# Side-chain substitutions in a minibinder against a response regulatory domain

A protein surface that sets leucine and tryptophan among arginine and lysine poses a mixed chemical problem. A partner must cover the nonpolar groups while leaving the neighbouring charges either paired or in water. The site considered here is such a surface, on a response regulatory domain-containing protein from Pseudomonadota.

Target sequence: MVRNILLIDDSRTELLHMCKFLWRSGYRVRTAQNADEAMQELGKLLPDLILMDVVMPGTNGFSLTRNLARHPQYGKVPVFICSSKNLESDRAWGLRQGALDYFTKPVDTQLLLARIQSLA

Starting minibinder, 92 residues: SEEEAQEALMAMLDVFFRITEGLSERRKDRLADALLRLYDNGEIFELVGLTERQFYERLNRYLRENDEEDGGYDEEEDEEDDRRFYRRYRNQ

A model of the two together, with the target as the first chain:
């Protein structure tokens, strides 16, 4: 059952919009603006799910997804990619990096919620 | 209770988006961080019942007290954002 979600996105205002939705839905949410912050949060408490934006300065979200999938502990955490990149090749690439699902922005919140609930 | 905390946070998000309208993107991002940190550390209830001016000032106090290094201190931009905010709220 998913209760704790880590959102990774370099835009705090986008994070707040998603946080409002997820909080209304009953989830606890932590945020990270970049890969370094995400790794710090993962070290504090392992989330039940990661929502990953791929367009970030520095290490992009595709690379971070792959690095997490290879990690002996963090690789167990499911990752959904949420991205403005909307080509079929972008989706295929994200899934190949180890993401469990891929959502294009603007995110259909009902589909996202249903997919999160399916992980329980 | 967690339900009360989440209801408070959702109400505070409506206020947050209203009071930050028109501020620089840098300032919106820092204030968003402050709000998220207050929620994470259990202090979100301090914002309940505040006027919009008091809400803004509470978030800015958090940022000053928890001064984290960033690559973008800009006193002139911060001062201009404050002028924009207080112009809208000078009669409160």
């Amino acid at each position: 059952m998913v209760r704790n979600i880590l959102l990774i996105d370099d835009s705090r205002t986008e994070l707040l919009h998603m946080c409002k939705f997820l909080w209304r839905s009953g989830y606890r949410v932590r945020t990270a603006q970049n890969a370094d912050e995400a790794m710090q949060e993962l070290g504090k408490l392992l989330p039940d799910l990661i929502l990953m934006d791929v367009v970030m300065p520095g290490t992009n979200g595709f690379s971070l997804t792959r690095n997490l999938a290879r990690h002996p502990q963090y690789g167990k955490v499911p990752v959904f990619i949420c991205s403005s990149k909307n080509l079929e090749s972008d989706r295929a690439w994200g899934l190949r990096q180890g993401a469990l699902d891929y959502f294009t922005k603007p995110v259909d919140t009902q589909l996202l919620l249903a997919r999160i609930q399916s992980l329980a | 209770s967690e339900e009360e905390a989440q209801e408070a946070l959702m109400a505070m998000l409506d206020v947050f988006f209203r009071i930050t309208e028109g501020l620089s993107e840098r300032r919106k991002d820092r204030l968003a961080d402050a709000l998220l940190r207050l929620y994470d550390n259990g202090e979100i209830f301090e914002l309940v019942g505040l006027t919009e001016r008091q809400f803004y000032e509470r978030l800015n106090r958090y940022l000053r007290e928890n001064d984290e290094e960033d690559g973008g201190y800009d006193e002139e931009e911060d001062e201009e954002d404050d002028r924009r905010f207080y112009r809208r709220y000078r009669n409160q």

Helix 1 of the binder lies along the target helix bearing L16, H17, K20, W23 and R24, while helix 2 meets target R12 and L16. Every structure and every verdict on binding here comes from computation, not from measurement. Each mutant is made from, and compared with, the best design so far, called the reference, and all substitutions are in the binder.

1. L9E puts a carboxylate in place of a helix 1 leucine that rests against target W23. The mutant is a poorer predicted binder, and the starting design remains the reference. No reliable model of the complex emerges, but a charged group is probably a poor partner for the largely nonpolar indole ring.

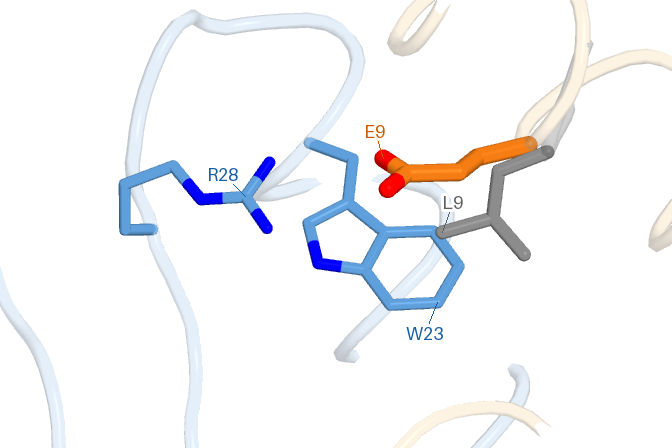
L9E is shown near target W23 and R28, with the old side chain in gray, the new one in orange and target residues in blue. Dashes in these pictures mark polar contacts in a single prediction; the text counts only contacts that most of the models share.

2. D14Y exchanges the helix 1 aspartate that forms a salt bridge with target K20 for tyrosine. It comes out behind in the prediction, so D14 stays. The bound arrangement is uncertain, although loss of the charge pair is a plausible cause.

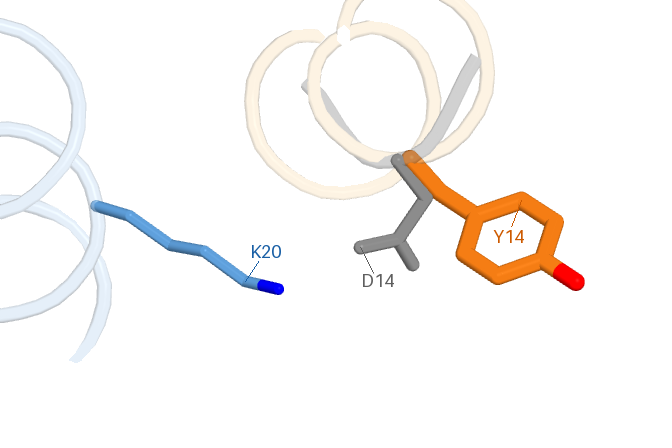
D14Y is shown beside target K20, with the mutant laid onto the pose of the reference.

3. D29E adds one methylene to a helix 2 aspartate that lies against target R12, pairing with its charge and hydrogen bonding to its backbone. The substitution is predicted to strengthen binding, and this mutant becomes the reference. E29 gives up the salt bridge but lies along target S11, R12 and T13, with hydrogen bonds to S11 and T13 and to the backbone of R12 and T13. Binder A32 also trades contact with target L16 for T13. The extra reach probably lets the carboxylate cap the start of the target helix, where backbone NH groups lack helical partners.

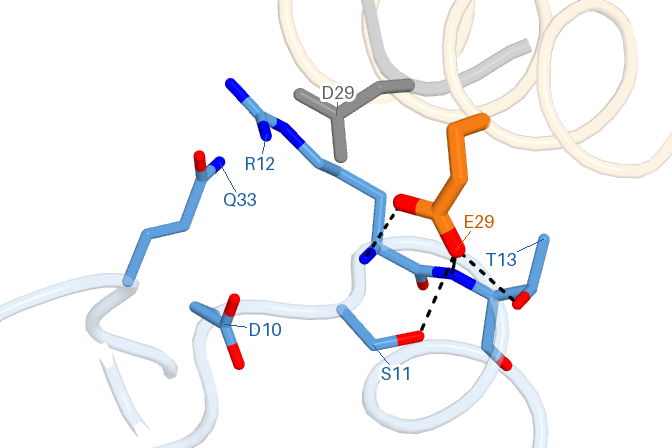
D29E is shown with target D10, S11, R12, T13 and Q33.

4. F17H replaces a helix 1 phenylalanine that contacts target L16, H17 and K20 with a smaller, polar ring. Predicted binding is far weaker, and the substitution is dropped. The mutant cannot be placed on the target with confidence. An aromatic ring alone is apparently insufficient here.

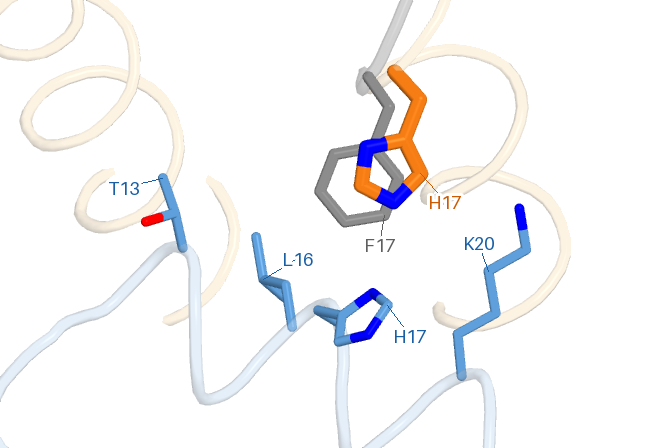
Binder substitution F17H is shown among target T13, L16, H17 and K20.

5. F17T offers the same three target residues a short, β-branched side chain with a hydroxyl group. This mutant falls far behind in the prediction, so F17 is kept. Again there is no dependable pose, but the two results together suggest that the position needs a large hydrophobic surface.

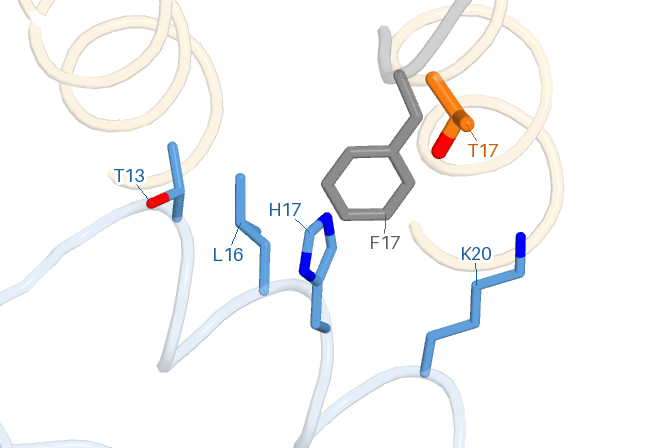
F17T is shown with target T13, L16, H17 and K20.

6. L9M substitutes methionine for a leucine that, in the present reference, has no consistent contact with the target. The result is a better predicted binder, and M9 is carried forward with E29. The methionine packs against target W23, binder Y39 joins it there, and binder A32 regains target L16. A longer, flexible, nonpolar chain probably fits the indole better than branched leucine, without the charge that glutamate brings.

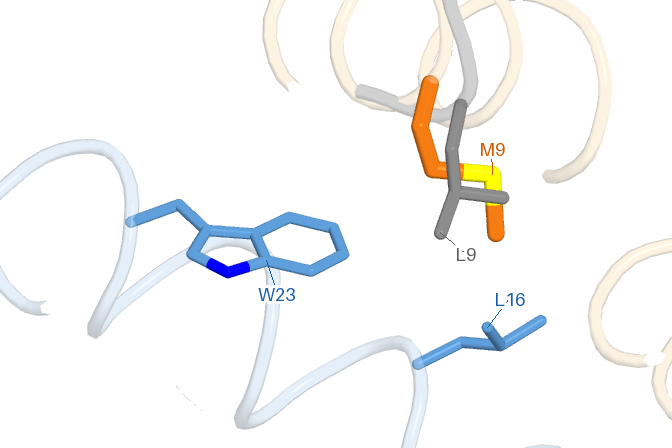
L9M is shown with target L16 and W23.

7. L13Q introduces an amide where a helix 1 leucine sits among target L16, K20 and W23. It is predicted to weaken binding greatly, and the reference stands. With no trustworthy pose, the reason can only be inferred: burying an amide in this patch would strip it of water with little in return.

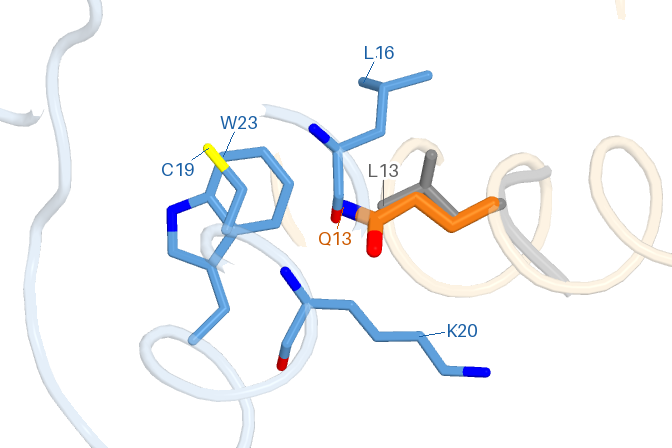
L13Q is shown near target L16, C19, K20 and W23, with the mutant laid onto the pose of the reference.

8. L36F enlarges a helix 2 leucine that touches target R12 and L16. The prediction is essentially unchanged, and the reference keeps leucine. F36 retains both contacts and adds target T31, while binder A32 loses target L16. There seems to be room for the ring, but no net benefit from it.

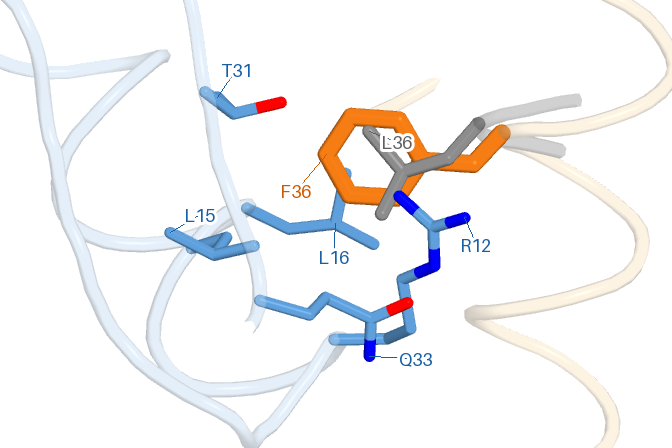
L36F is shown with target R12, L15, L16, T31 and Q33.

9. L36P puts proline in place of the same leucine against target R12 and L16. This mutant is a far poorer predicted binder and is set aside. P36 still touches both residues, but binder F16 and A32 lose target L16, and binder E29 no longer packs against target R12. Proline lacks a backbone NH, so it probably distorts helix 2 and disturbs contacts beyond its own.

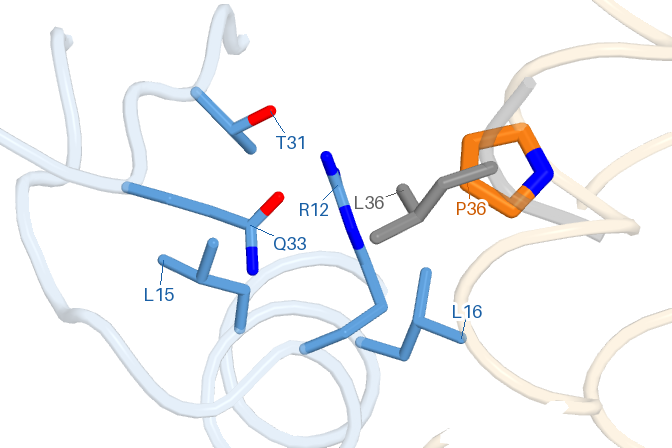
L36P is shown beside target R12, L15, L16, T31 and Q33.

10. E3A removes a glutamate near the start of helix 1 that forms a salt bridge with target R28. Mutant and reference come out about level in the prediction, so E3 remains. The alanine makes no lasting contact with the target. The salt bridge appears to contribute little, as is common for ion pairs exposed to water.

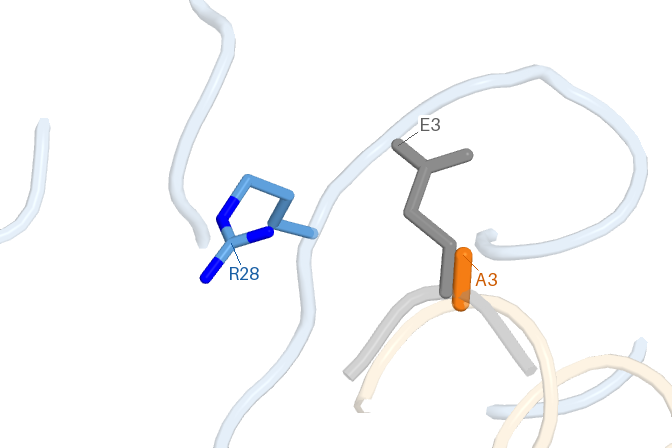
E3A is shown with target R28.

11. D40K reverses the charge of a helix 2 aspartate that has no regular partner on the target. The mutant comes out ahead in the prediction and becomes the reference, adding K40 to M9 and E29. The lysine hydrogen bonds to both the side chain and the backbone of target T31. These bonds seem to outweigh the losses elsewhere: binder E29 gives up its hydrogen bond to target S11, and binder L36 loosens from target R12 and L16.

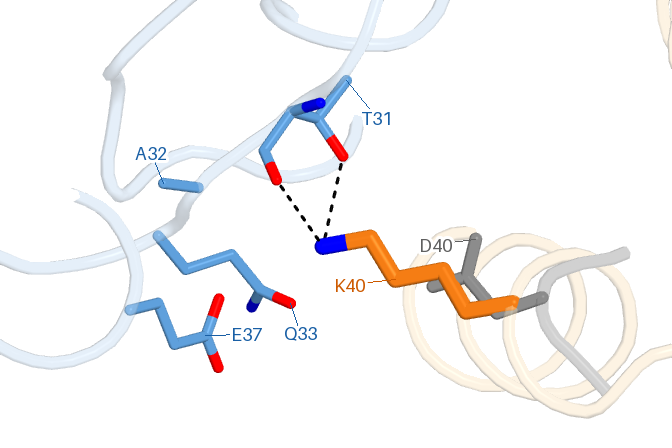
D40K is shown with target T31, A32, Q33 and E37.

12. E29D shortens the glutamate that lies against target S11 and R12 and hydrogen bonds to T13 and the backbone of R12 and T13. Predicted binding weakens, and E29 is retained. Aspartate forms a salt bridge with target R12 but loses the hydrogen bonds. Binder L36 regains target L16, while binder F17 loses target K20. In agreement with mutant 3, reaching the end of the target helix appears to be worth more than pairing with the arginine.

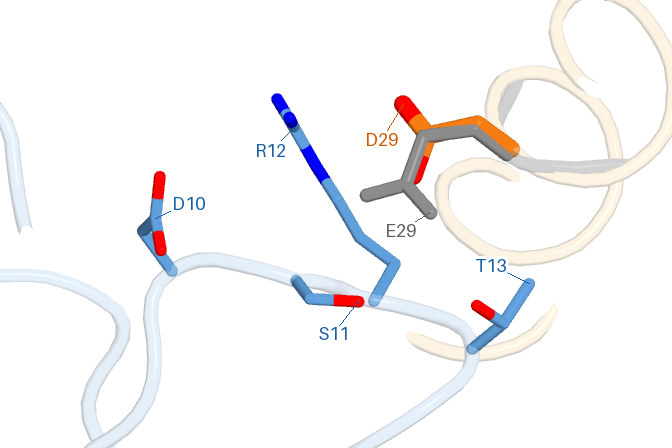
E29D is shown with target D10, S11, R12 and T13.

13. D14E lengthens the aspartate paired with target K20 while keeping its charge. The prediction hardly moves, and the reference is unchanged. E14 forms salt bridges with both target K20 and R24, and binder L36 packs against target L16. Taken with D14Y, this suggests that a negative charge is useful here but a second ionic partner adds little.

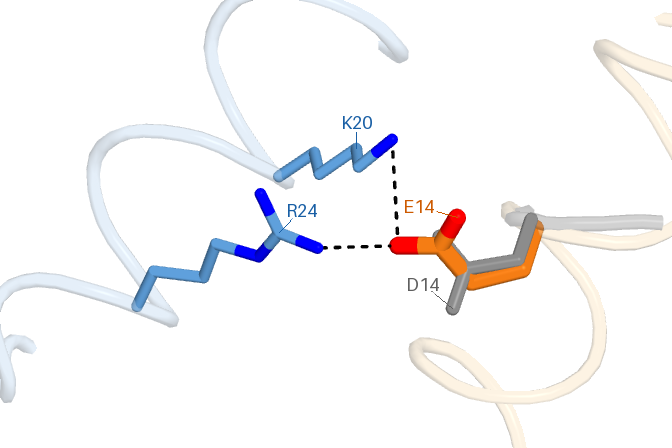
D14E is shown with target K20 and R24.

14. Q6W replaces a helix 1 glutamine that both touches target W23 and hydrogen bonds to it. The mutant is a poorer predicted binder and is not kept. W6 still contacts that tryptophan, and binder L36 gains packing with target R12 and L16, but the hydrogen bond is gone. The larger ring probably fails to make up for that polar interaction.

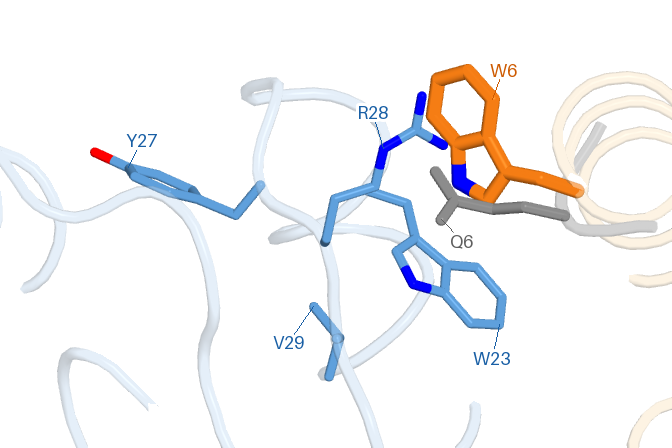
Q6W is shown with target W23, Y27, R28 and V29.

15. A32Y puts tyrosine where a helix 2 alanine meets target R12 and T13. It comes out far behind in the prediction, so the alanine stays. No convincing complex is obtained. The helix probably approaches the target so closely here that a methyl group fits and a phenol ring does not.

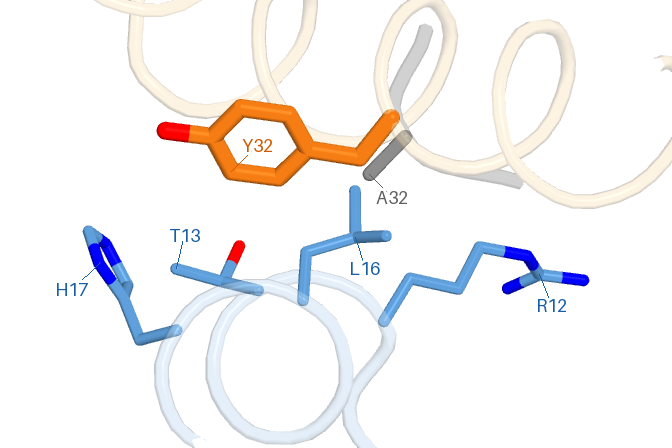
A32Y is shown with target R12, T13, L16 and H17.

16. L13R places arginine at the leucine that contacts target L16, K20 and W23. The substitution is predicted to weaken binding sharply, and L13 is kept. The arginine touches target L16 and K20 and hydrogen bonds to the L16 backbone, but it loses W23 and brings positive charge close to K20. Binder F17 also loses target K20, while binder E29, L35 and L36 gain contacts. Repulsion may contribute, but since neutral glutamine also fares badly, the likely common cause is loss of hydrophobic packing.

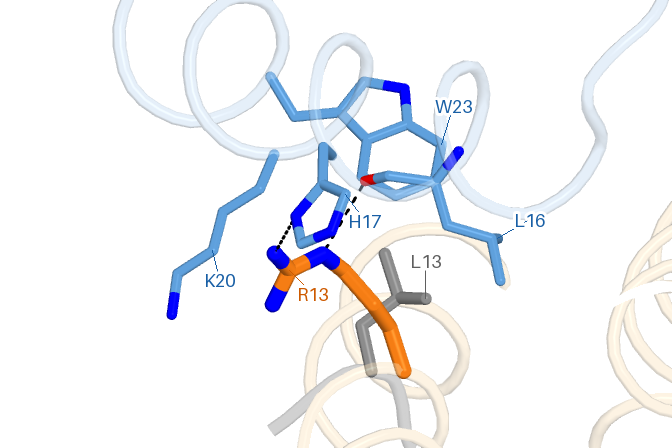
L13R is shown with target L16, H17, K20 and W23.

17. K40E swaps the lysine that hydrogen bonds to target T31 for glutamate. The mutant comes out behind in the prediction, leaving K40 in place. E40 only grazes T31, although binder E29 recovers its hydrogen bond to target S11. Both acids tried here rank below lysine, probably because a carboxylate cannot donate a hydrogen bond to a backbone carbonyl. Nearby target E37 may also disfavor negative charge.

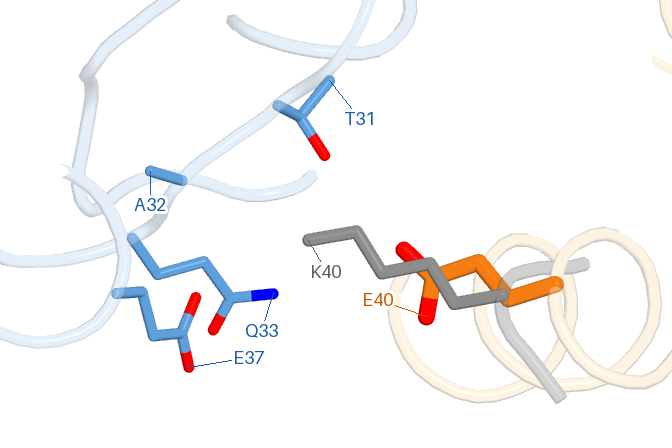
K40E is shown beside target T31, A32, Q33 and E37.

18. L36V shortens a leucine that now only brushes target R12, L15, L16, T31 and Q33. It gives a far poorer predicted binder, and the reference holds. V36 packs against target R12 and L16, so its own contacts do not explain the result. Elsewhere, binder F16, D33 and Y39 lose packing with target L16, R12 and W23, respectively, and binder K40 approaches the like charge of target R12, although binder D14 and E29 gain polar contacts. Valine, like proline, suits a helix less well than leucine or phenylalanine does, and it may alter how helix 2 sits.

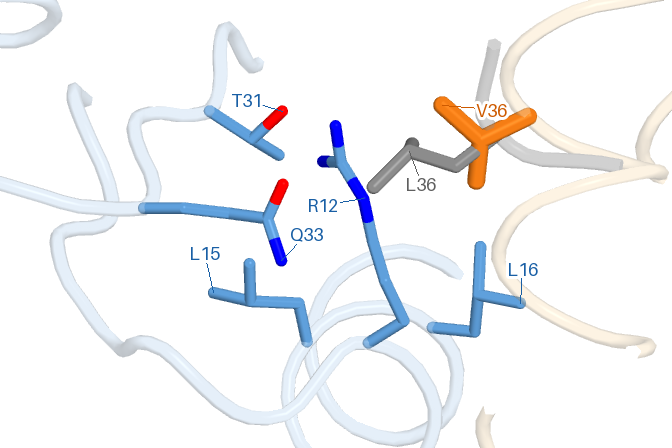
L36V is shown among target R12, L15, L16, T31 and Q33.

The best design of the series is mutant 11, which carries L9M, D29E and D40K. It is a far better predicted binder than the starting design, and its interface is modelled with confidence.

Final sequence: SEEEAQEAMMAMLDVFFRITEGLSERRKERLADALLRLYKNGEIFELVGLTERQFYERLNRYLRENDEEDGGYDEEEDEEDDRRFYRRYRNQ

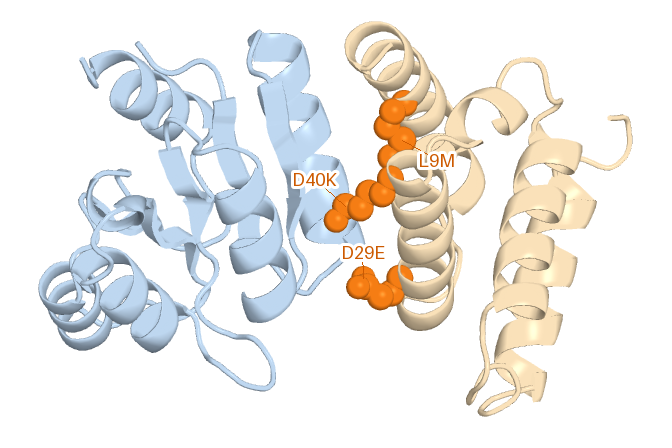
The whole final complex is shown with the target in pale blue, the binder in pale orange and the side chains that differ from the start as orange spheres.

For this target, the predictions favor a hydrophobic centre on binder helix 1, with L13 and F17 covering target L16 and the adjacent K20. The polar or charged replacements tried at these two positions all carry large predicted penalties. Around target W23, they favor flexible, nonpolar methionine at binder position 9 and hydrogen-bonding glutamine at position 6. Either acid serves at position 14 opposite target K20, whereas the salt bridge from position 3 appears dispensable.

On binder helix 2, the predictions favor polar side chains that reach the target backbone: glutamate at position 29 for target R12 and T13, and lysine at position 40 for target T31. They also favor a small residue at position 32 and leucine or phenylalanine at position 36. The choices they argue against are the shorter acid at 29, a bulky ring at 32, an acid at 40, and proline or valine at 36, even though that position makes only light contact in the final model.